Review of nanobody edits against a HicB-like antitoxin

The target is a bacterial HicB-like antitoxin domain-containing protein.

Target sequence: MVASDKSYPRLTFTVQIFREGKLFVAYNPELDVSSCGSTLEKAKINIQDAIRGFLKSATKMGTLGGILEEAGYLYRRNHWVDPELVALDRMSVSV

Starting nanobody, numbered sequentially along the chain: EVQLVESGGGLVQTGGSLRLSCTASGSISRFFLMGWYRQVPGTQYELVAGIYGSGRIDYEDSVKGRFTISRDNAKNTLYLQMNSLKPEDTGMYYCAGLSPSSLEPSWGQGTQVTVSS

The predicted pose of the binder on its target:
Amino acid sequence: MVASDKSYPRLTFTVQIFREGKLFVAYNPELDVSSCGSTLEKAKINIQDAIRGFLKSATKMGTLGGILEEAGYLYRRNHWVDPELVALDRMSVSV
Amino acid sequence: EVQLVESGGGLVQTGGSLRLSCTASGSISRFFLMGWYRQVPGTQYELVAGIYGSGRIDYEDSVKGRFTISRDNAKNTLYLQMNSLKPEDTGMYYCAGLSPSSLEPSWGQGTQVTVSS
């Protein structure tokens, strides 16, 4: 469905954050967006701003609905449903 | 910075065909969405056809069945085959790409399609 600027609710997305040197690097796997900051909190704020900008561009291009579907969101009963995050694990193997 | 260059526009009569091409200066596999947009003067851009990273394709209703989008990742080229053209298809056609690694979409310069009665 073609999106309008004001028809979509607040969206939830996954953020993974790693320390790289003096920076915190935030990554969103659903949209493949990354950002960074000098503190953990700045990295969180910056990736939110980046995602907002990306989705605003998608809205202006008339493709927000298609972008959300490609990212794993589902449109059901007049609202968007987040991708189901089932697990996050850190695992080890010997080599 | 990926640059997009369109070609293939021109003047055709109603019922005619054109094939638009869009060549990128870099890999097009990085785009979350690549598509063709058109603008008639005084209107906003509308998505004519789009292809997503997964290969999923969307068409505007008025072109479905007449237009075919495709891509060749090895040649970094996006295509739009336009058949059974109508005067209402007249407009400036732009190739565009939206990448998660960039806050701004990539746009070509546009190619004019004019369909005469």

All structures here are computed, and every effect on binding is an estimate that no experiment has checked.

The first variant, F32V/R56N, is predicted to impair binding relative to the starting design, our initial incumbent. In CDR1, Phe32 lies against the target's Leu31, Phe54, Ile67, Glu70 and Ala71. In CDR2, Arg56 forms salt bridges with target Glu69 and Glu70 and a hydrogen bond to the Gly66 backbone. Valine offers less surface and asparagine no charge, but the variant cannot be placed reliably, and either edit could be responsible.

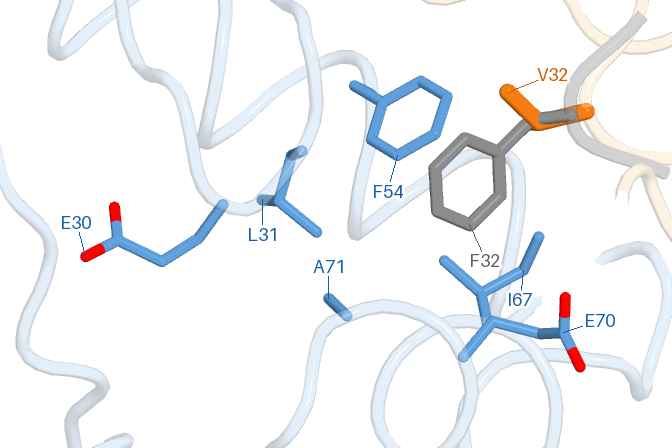
F32V near target Leu31, Phe54 and Ile67, with the old side chain gray, the new one orange and target residues blue. Dashes in these pictures mark polar contacts in a single prediction; the description keeps to bonds found in a majority of the models.

With F32Y/L103T, computed binding goes down. Tyrosine brings a hydroxyl to the largely nonpolar patch around binder position 32. Leu103, in CDR3, hydrogen-bonds to target Ser57 through its backbone, which threonine could in principle also do. The model is too uncertain to show what is lost.

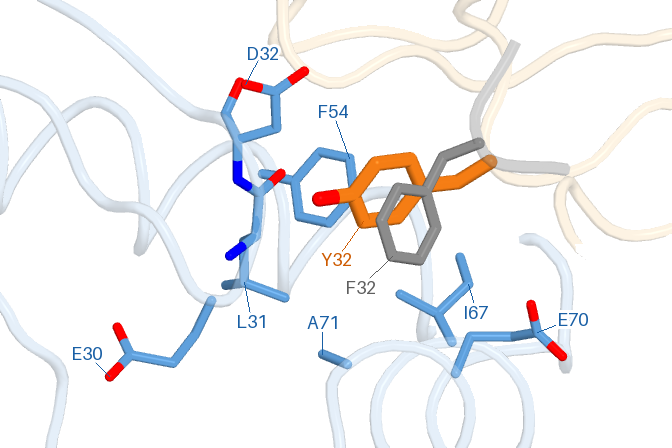
F32Y beside target Leu31, Phe54, Ile67 and Glu70.

Y52L/L103H makes the modelled interaction much weaker, with no dependable binding position. The CDR2 residue Tyr52 rests on the target helix at Gly66, Ile67 and Glu70. Glycine leaves an open surface that suits a flat ring, and branched leucine may cover it poorly, although the more polar histidine at binder position 103 could also contribute.

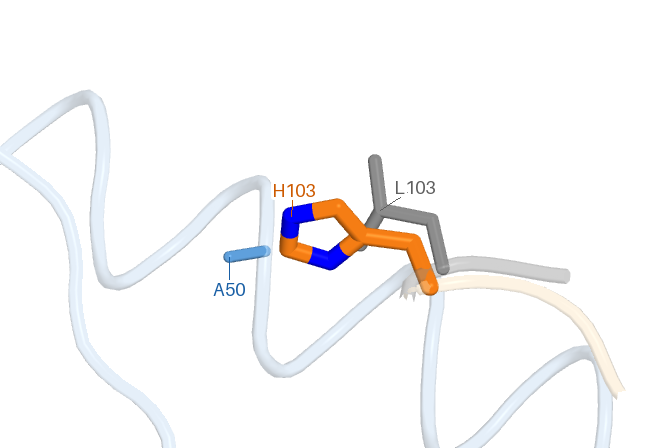
L103H near target Ala50, overlaid on the incumbent's pose.

R56F/A96Q is predicted to impair binding severely. Phenylalanine cannot replace the salt bridges of binder Arg56, and glutamine adds polar bulk at the base of CDR3, where Ala96 just grazes target Met61. No trustworthy complex emerges to separate these effects.

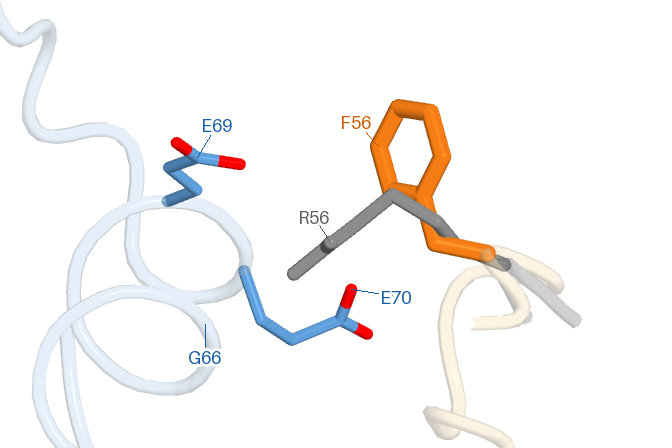
R56F overlaid on the incumbent's pose, with target Gly66, Glu69 and Glu70.

Computed binding falls sharply with R56K/P100F, and the placement is again uncertain. Lysine keeps the charge at binder position 56 but lacks arginine's broad hydrogen-bonding group. Pro100, in CDR3, sits against target Leu31, Asp32 and Val33, where phenylalanine might crowd the surface or loosen the loop.

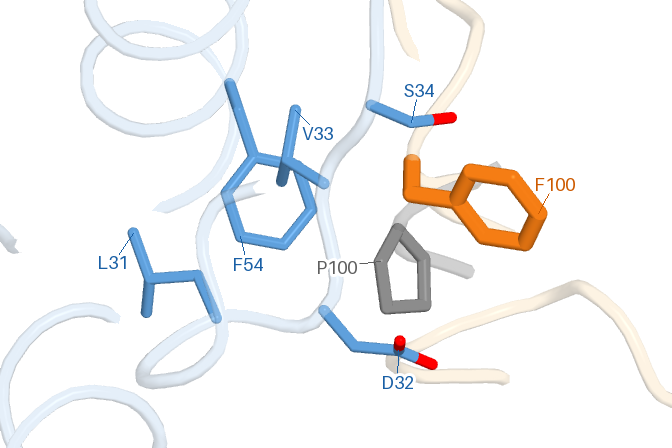
P100F among target Leu31, Asp32, Val33, Ser34 and Phe54.

For R56F/S99D, the modelled interaction is far weaker. Besides removing the binder's arginine, it puts a negative charge in CDR3, where Ser99 only brushes target Phe54. Without a credible arrangement of the two chains, the aspartate's own effect cannot be read.

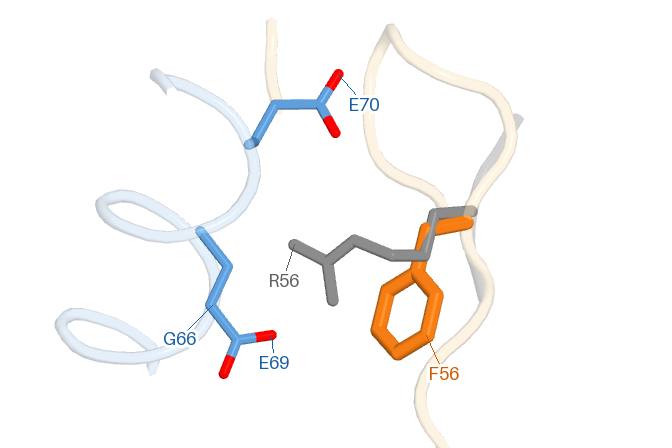
R56F from the R56F/S99D variant, set on the incumbent's pose beside target Glu69 and Glu70.

R56F alone sends computed binding steeply down and leaves no reliable pose. This edit is therefore enough to account for the losses in both pairs that contain it, and those pairs say little about A96Q or S99D. A purely nonpolar ring is probably a poor neighbor for target Glu69 and Glu70.

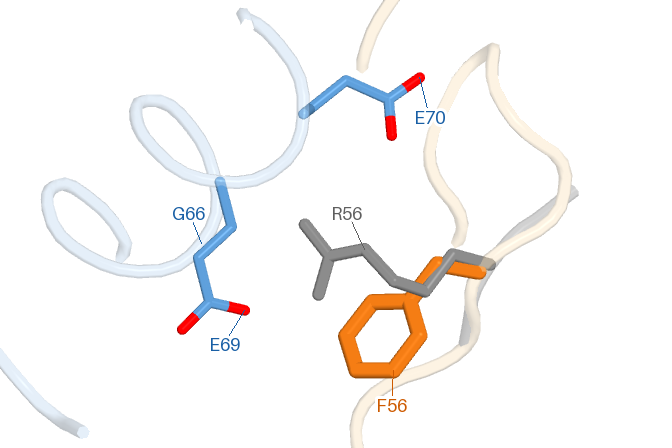
The single edit R56F, superimposed on the incumbent's pose near target Gly66, Glu69 and Glu70.

F32R/Y52W is predicted to impair binding greatly. Arginine brings a charge toward target Leu31, Phe54 and Ile67, while tryptophan enlarges the ring lying over target Gly66. Both residues approach target Ile67 and Glu70, so crowding is plausible, but the model does not settle on a complex that could confirm it.

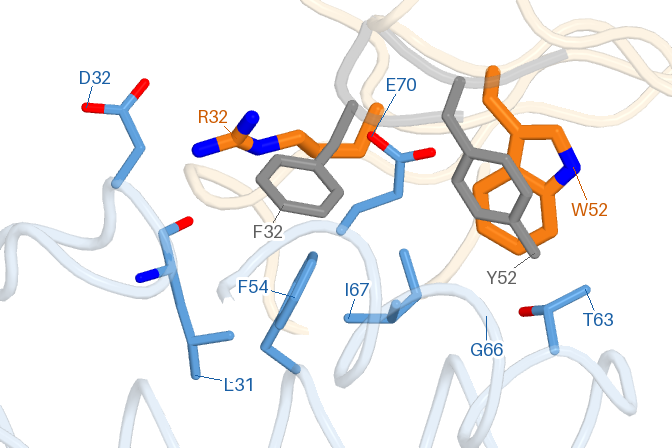
F32R and Y52W with target Leu31, Phe54, Gly66, Ile67 and Glu70.

The modelled interaction also gets much weaker with Y52R/G53E. The binder gives up its ring on the helix, and Gly53, which lightly contacts target Glu70, becomes an acid. Repulsion between the glutamates is one possible cause and the missing ring another, since the new contacts cannot be resolved.

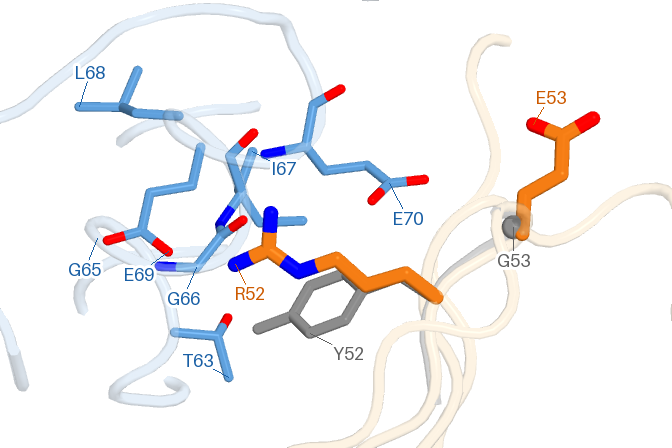
Y52R and G53E laid onto the incumbent's pose along target Thr63 and Gly65 to Glu70.

F32S/S99D raises computed binding by a large margin and becomes the incumbent. Binder Ser32 retains only glancing contact with target Phe54 and Ile67, and Asp99 skims target Phe54 just as serine did. The gains appear in CDR2, where Tyr52 now reaches target Thr63 and the Gly53 backbone hydrogen-bonds to target Glu70. Removing the bulky phenylalanine may let CDR2 settle against the helix, but neither edit is tested alone. Evidently, a residue with extensive contacts can still be replaceable.

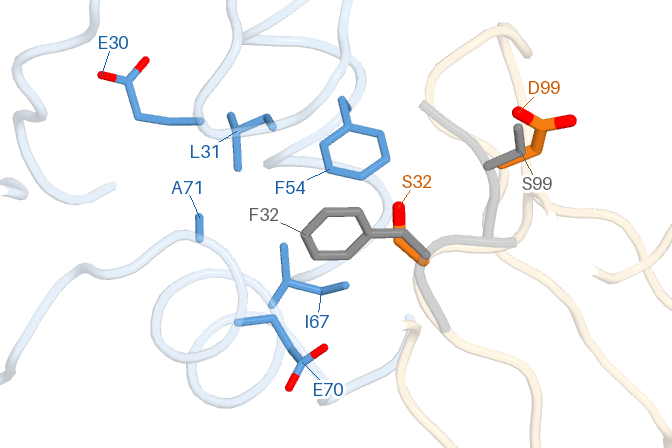
F32S and S99D with target Leu31, Phe54, Ile67 and Glu70.

Against this incumbent, S54I/L98P is predicted to impair binding heavily and gives no well-defined complex. Binder Ser54 hydrogen-bonds to target Glu70 through both backbone and side chain, and isoleucine has no hydroxyl to offer. Leu98 of CDR3 nestles among target Phe54, Ala58, Met61 and Ile67. Proline would probably fill that hydrophobic site less well and also constrain the backbone.

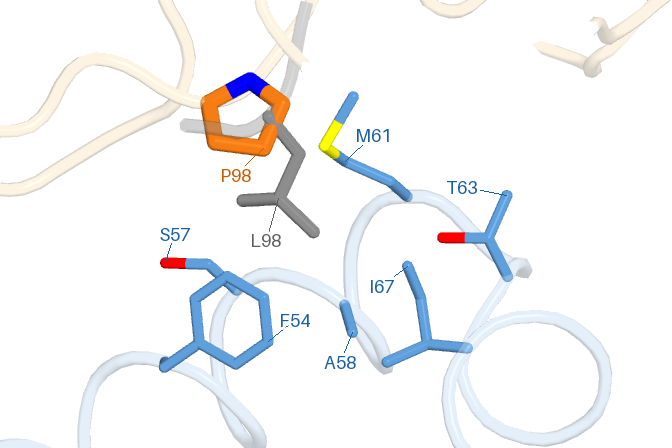
L98P placed on the incumbent's pose among target Phe54, Ala58, Met61 and Ile67.

With S32Y/Y52R, computed binding drops far below the incumbent's. The binder regains a large ring at position 32 and loses the one covering target Thr63, Gly66, Ile67 and Glu70. Its placement is doubtful, but the result suggests that nearby target acids are not reason enough to introduce arginine.

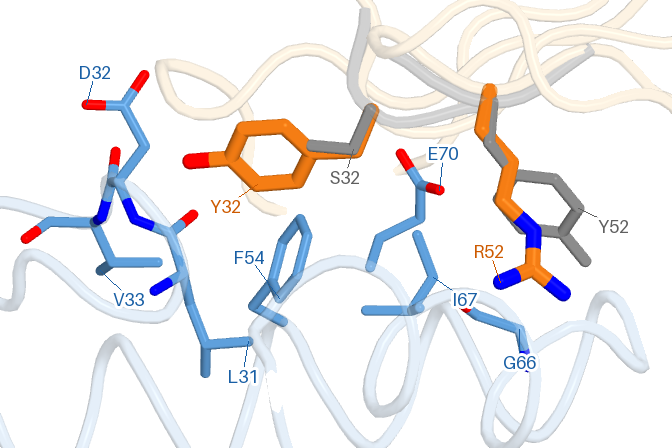
S32Y and Y52R overlaid on the incumbent's pose, near target Leu31, Phe54, Gly66, Ile67 and Glu70.

Y52F makes the modelled interaction much weaker, although it removes only a hydroxyl. The ring still meets target Gly66, Ile67 and Glu70 but no longer Thr63. Binder Leu98 loses touch with target Ile67, and a new salt bridge from binder Arg30 to target Asp32 does not compensate. The hydroxyl may help seat the binder, though it shows no hydrogen bond to the target, and the contacts only partly explain so large a loss.

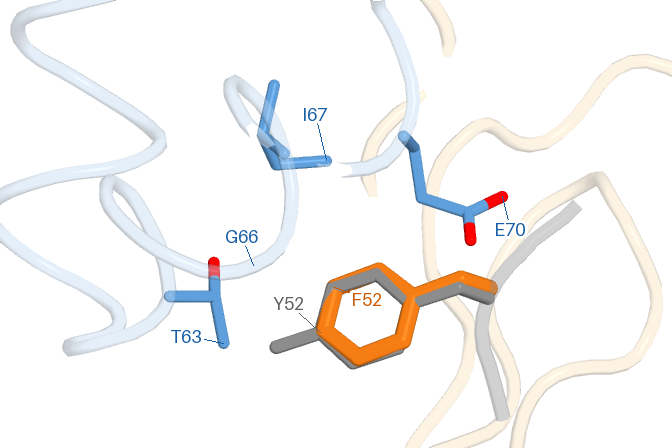
Y52F against target Thr63, Gly66, Ile67 and Glu70.

G53R/S102T is predicted to improve binding, and both edits are carried forward. Binder position 53 trades its backbone hydrogen bond to target Glu70 for a salt bridge to target Asp32. In CDR3, neither Ser102 nor Thr102 holds a lasting contact, but Leu103 now leans on target Ala50 and Phe54, while Pro105 parts from target Ser57. The salt bridge is the most direct explanation, although threonine may help by reshaping the loop.

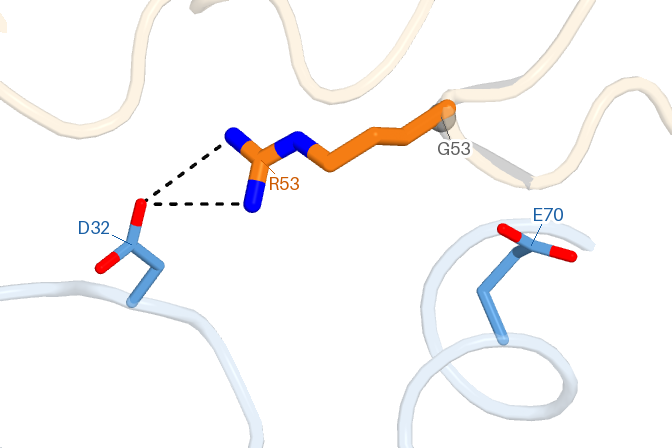
G53R with target Asp32 and Glu70.

Y52T/P105K brings a large fall in computed binding. Threonine keeps a hydroxyl at binder position 52 but is too short to reproduce tyrosine's coverage of the helix. Lysine puts a charged side chain where binder Pro105 meets the nonpolar target Met61. Either could contribute, and the pose is too unsure to decide.

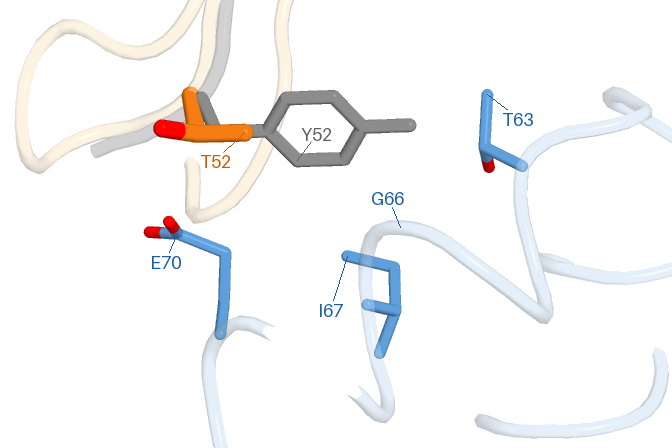
Y52T superimposed on the incumbent's pose beside target Thr63, Gly66, Ile67 and Glu70.

L33Y/R56H leaves the modelled interaction about unchanged, so the incumbent stays. Binder His56 only grazes target Glu70, giving up arginine's salt bridges and its hydrogen bond to target Gly66. In CDR1, Tyr33 keeps leucine's contact with target Thr63 and extends to Met61, while binder Leu98 and Pro105 both regain target Ser57. The added packing may offset the lost polar contacts. At least in this setting, binder Arg56 can be replaced.

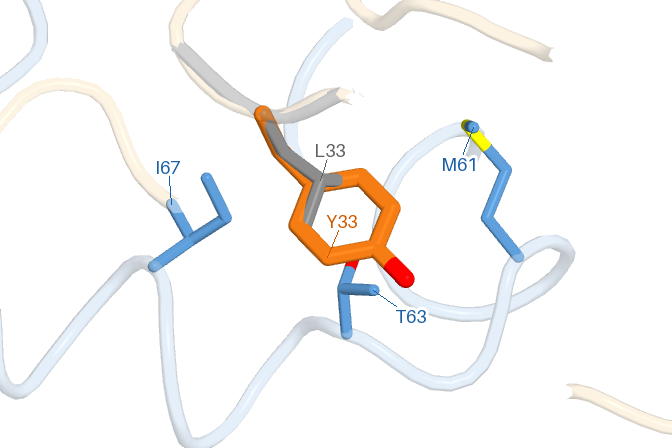
L33Y near target Met61, Thr63 and Ile67.

With P105A, computed binding goes up, and the edit is kept. Alanine touches target Met61 just as proline does, so the contacts do not explain the gain. One possibility is that removing proline's backbone constraint lets the end of CDR3 sit more comfortably.

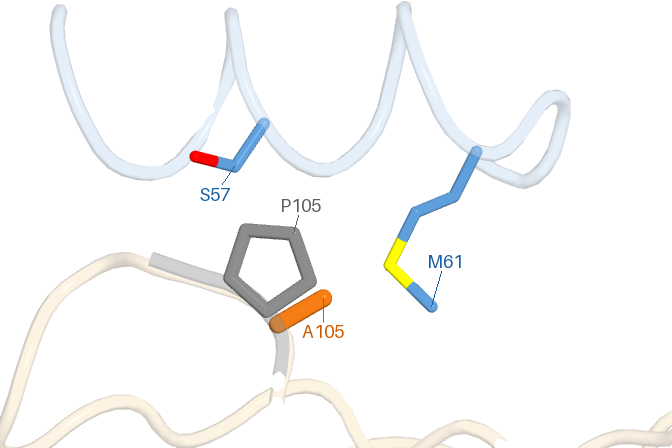
P105A beside target Ser57 and Met61.

The best design overall carries F32S/G53R/S99D/S102T/P105A. Its interface is modelled with confidence, and it is predicted to bind far more strongly than the starting nanobody.

Final sequence: EVQLVESGGGLVQTGGSLRLSCTASGSISRFSLMGWYRQVPGTQYELVAGIYRSGRIDYEDSVKGRFTISRDNAKNTLYLQMNSLKPEDTGMYYCAGLDPSTLEASWGQGTQVTVSS

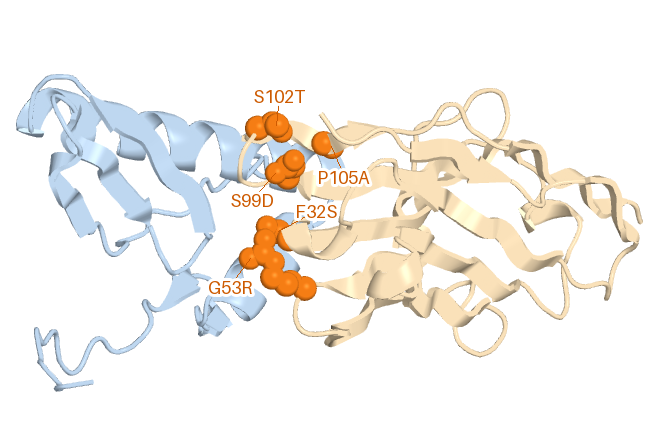
The whole final complex, with the target pale blue, the binder pale orange and side chains that differ from the start as orange spheres.

The predictions favor a binder that covers the target's hydrophobic helical surface and pairs with the acids beside it. Binder Leu98 fills the site formed by target Phe54, Ala58, Met61 and Ile67. Binder Pro100 meets target Asp32 and Phe54, and Leu103 covers target Val33, Ala50 and Phe54 while its backbone bonds to Ser57. These nonpolar binder residues are reasonable to keep, though they are only ever edited in pairs with other positions. Target Met61 is met by a small Ala105, preferred to proline, and by framework Tyr37, which also bonds to its backbone. Binder Leu33 covers target Thr63.

In CDR2, the models favor tyrosine specifically at position 52, with even phenylalanine falling well short. They also favor polar partners for the target's acids: binder Arg53 for Asp32, Ser54 for Glu70, and Arg56 for Glu69 and Glu70, with histidine at 56 tolerated alongside Tyr33. Serine at binder position 32 and aspartate at 99 are favored as a pair. The clearest things to avoid are phenylalanine at binder position 52 or 56. On the weaker evidence of paired edits, the predictions also disfavor tyrosine or arginine at binder position 32, an acid at 53 and lysine at 105.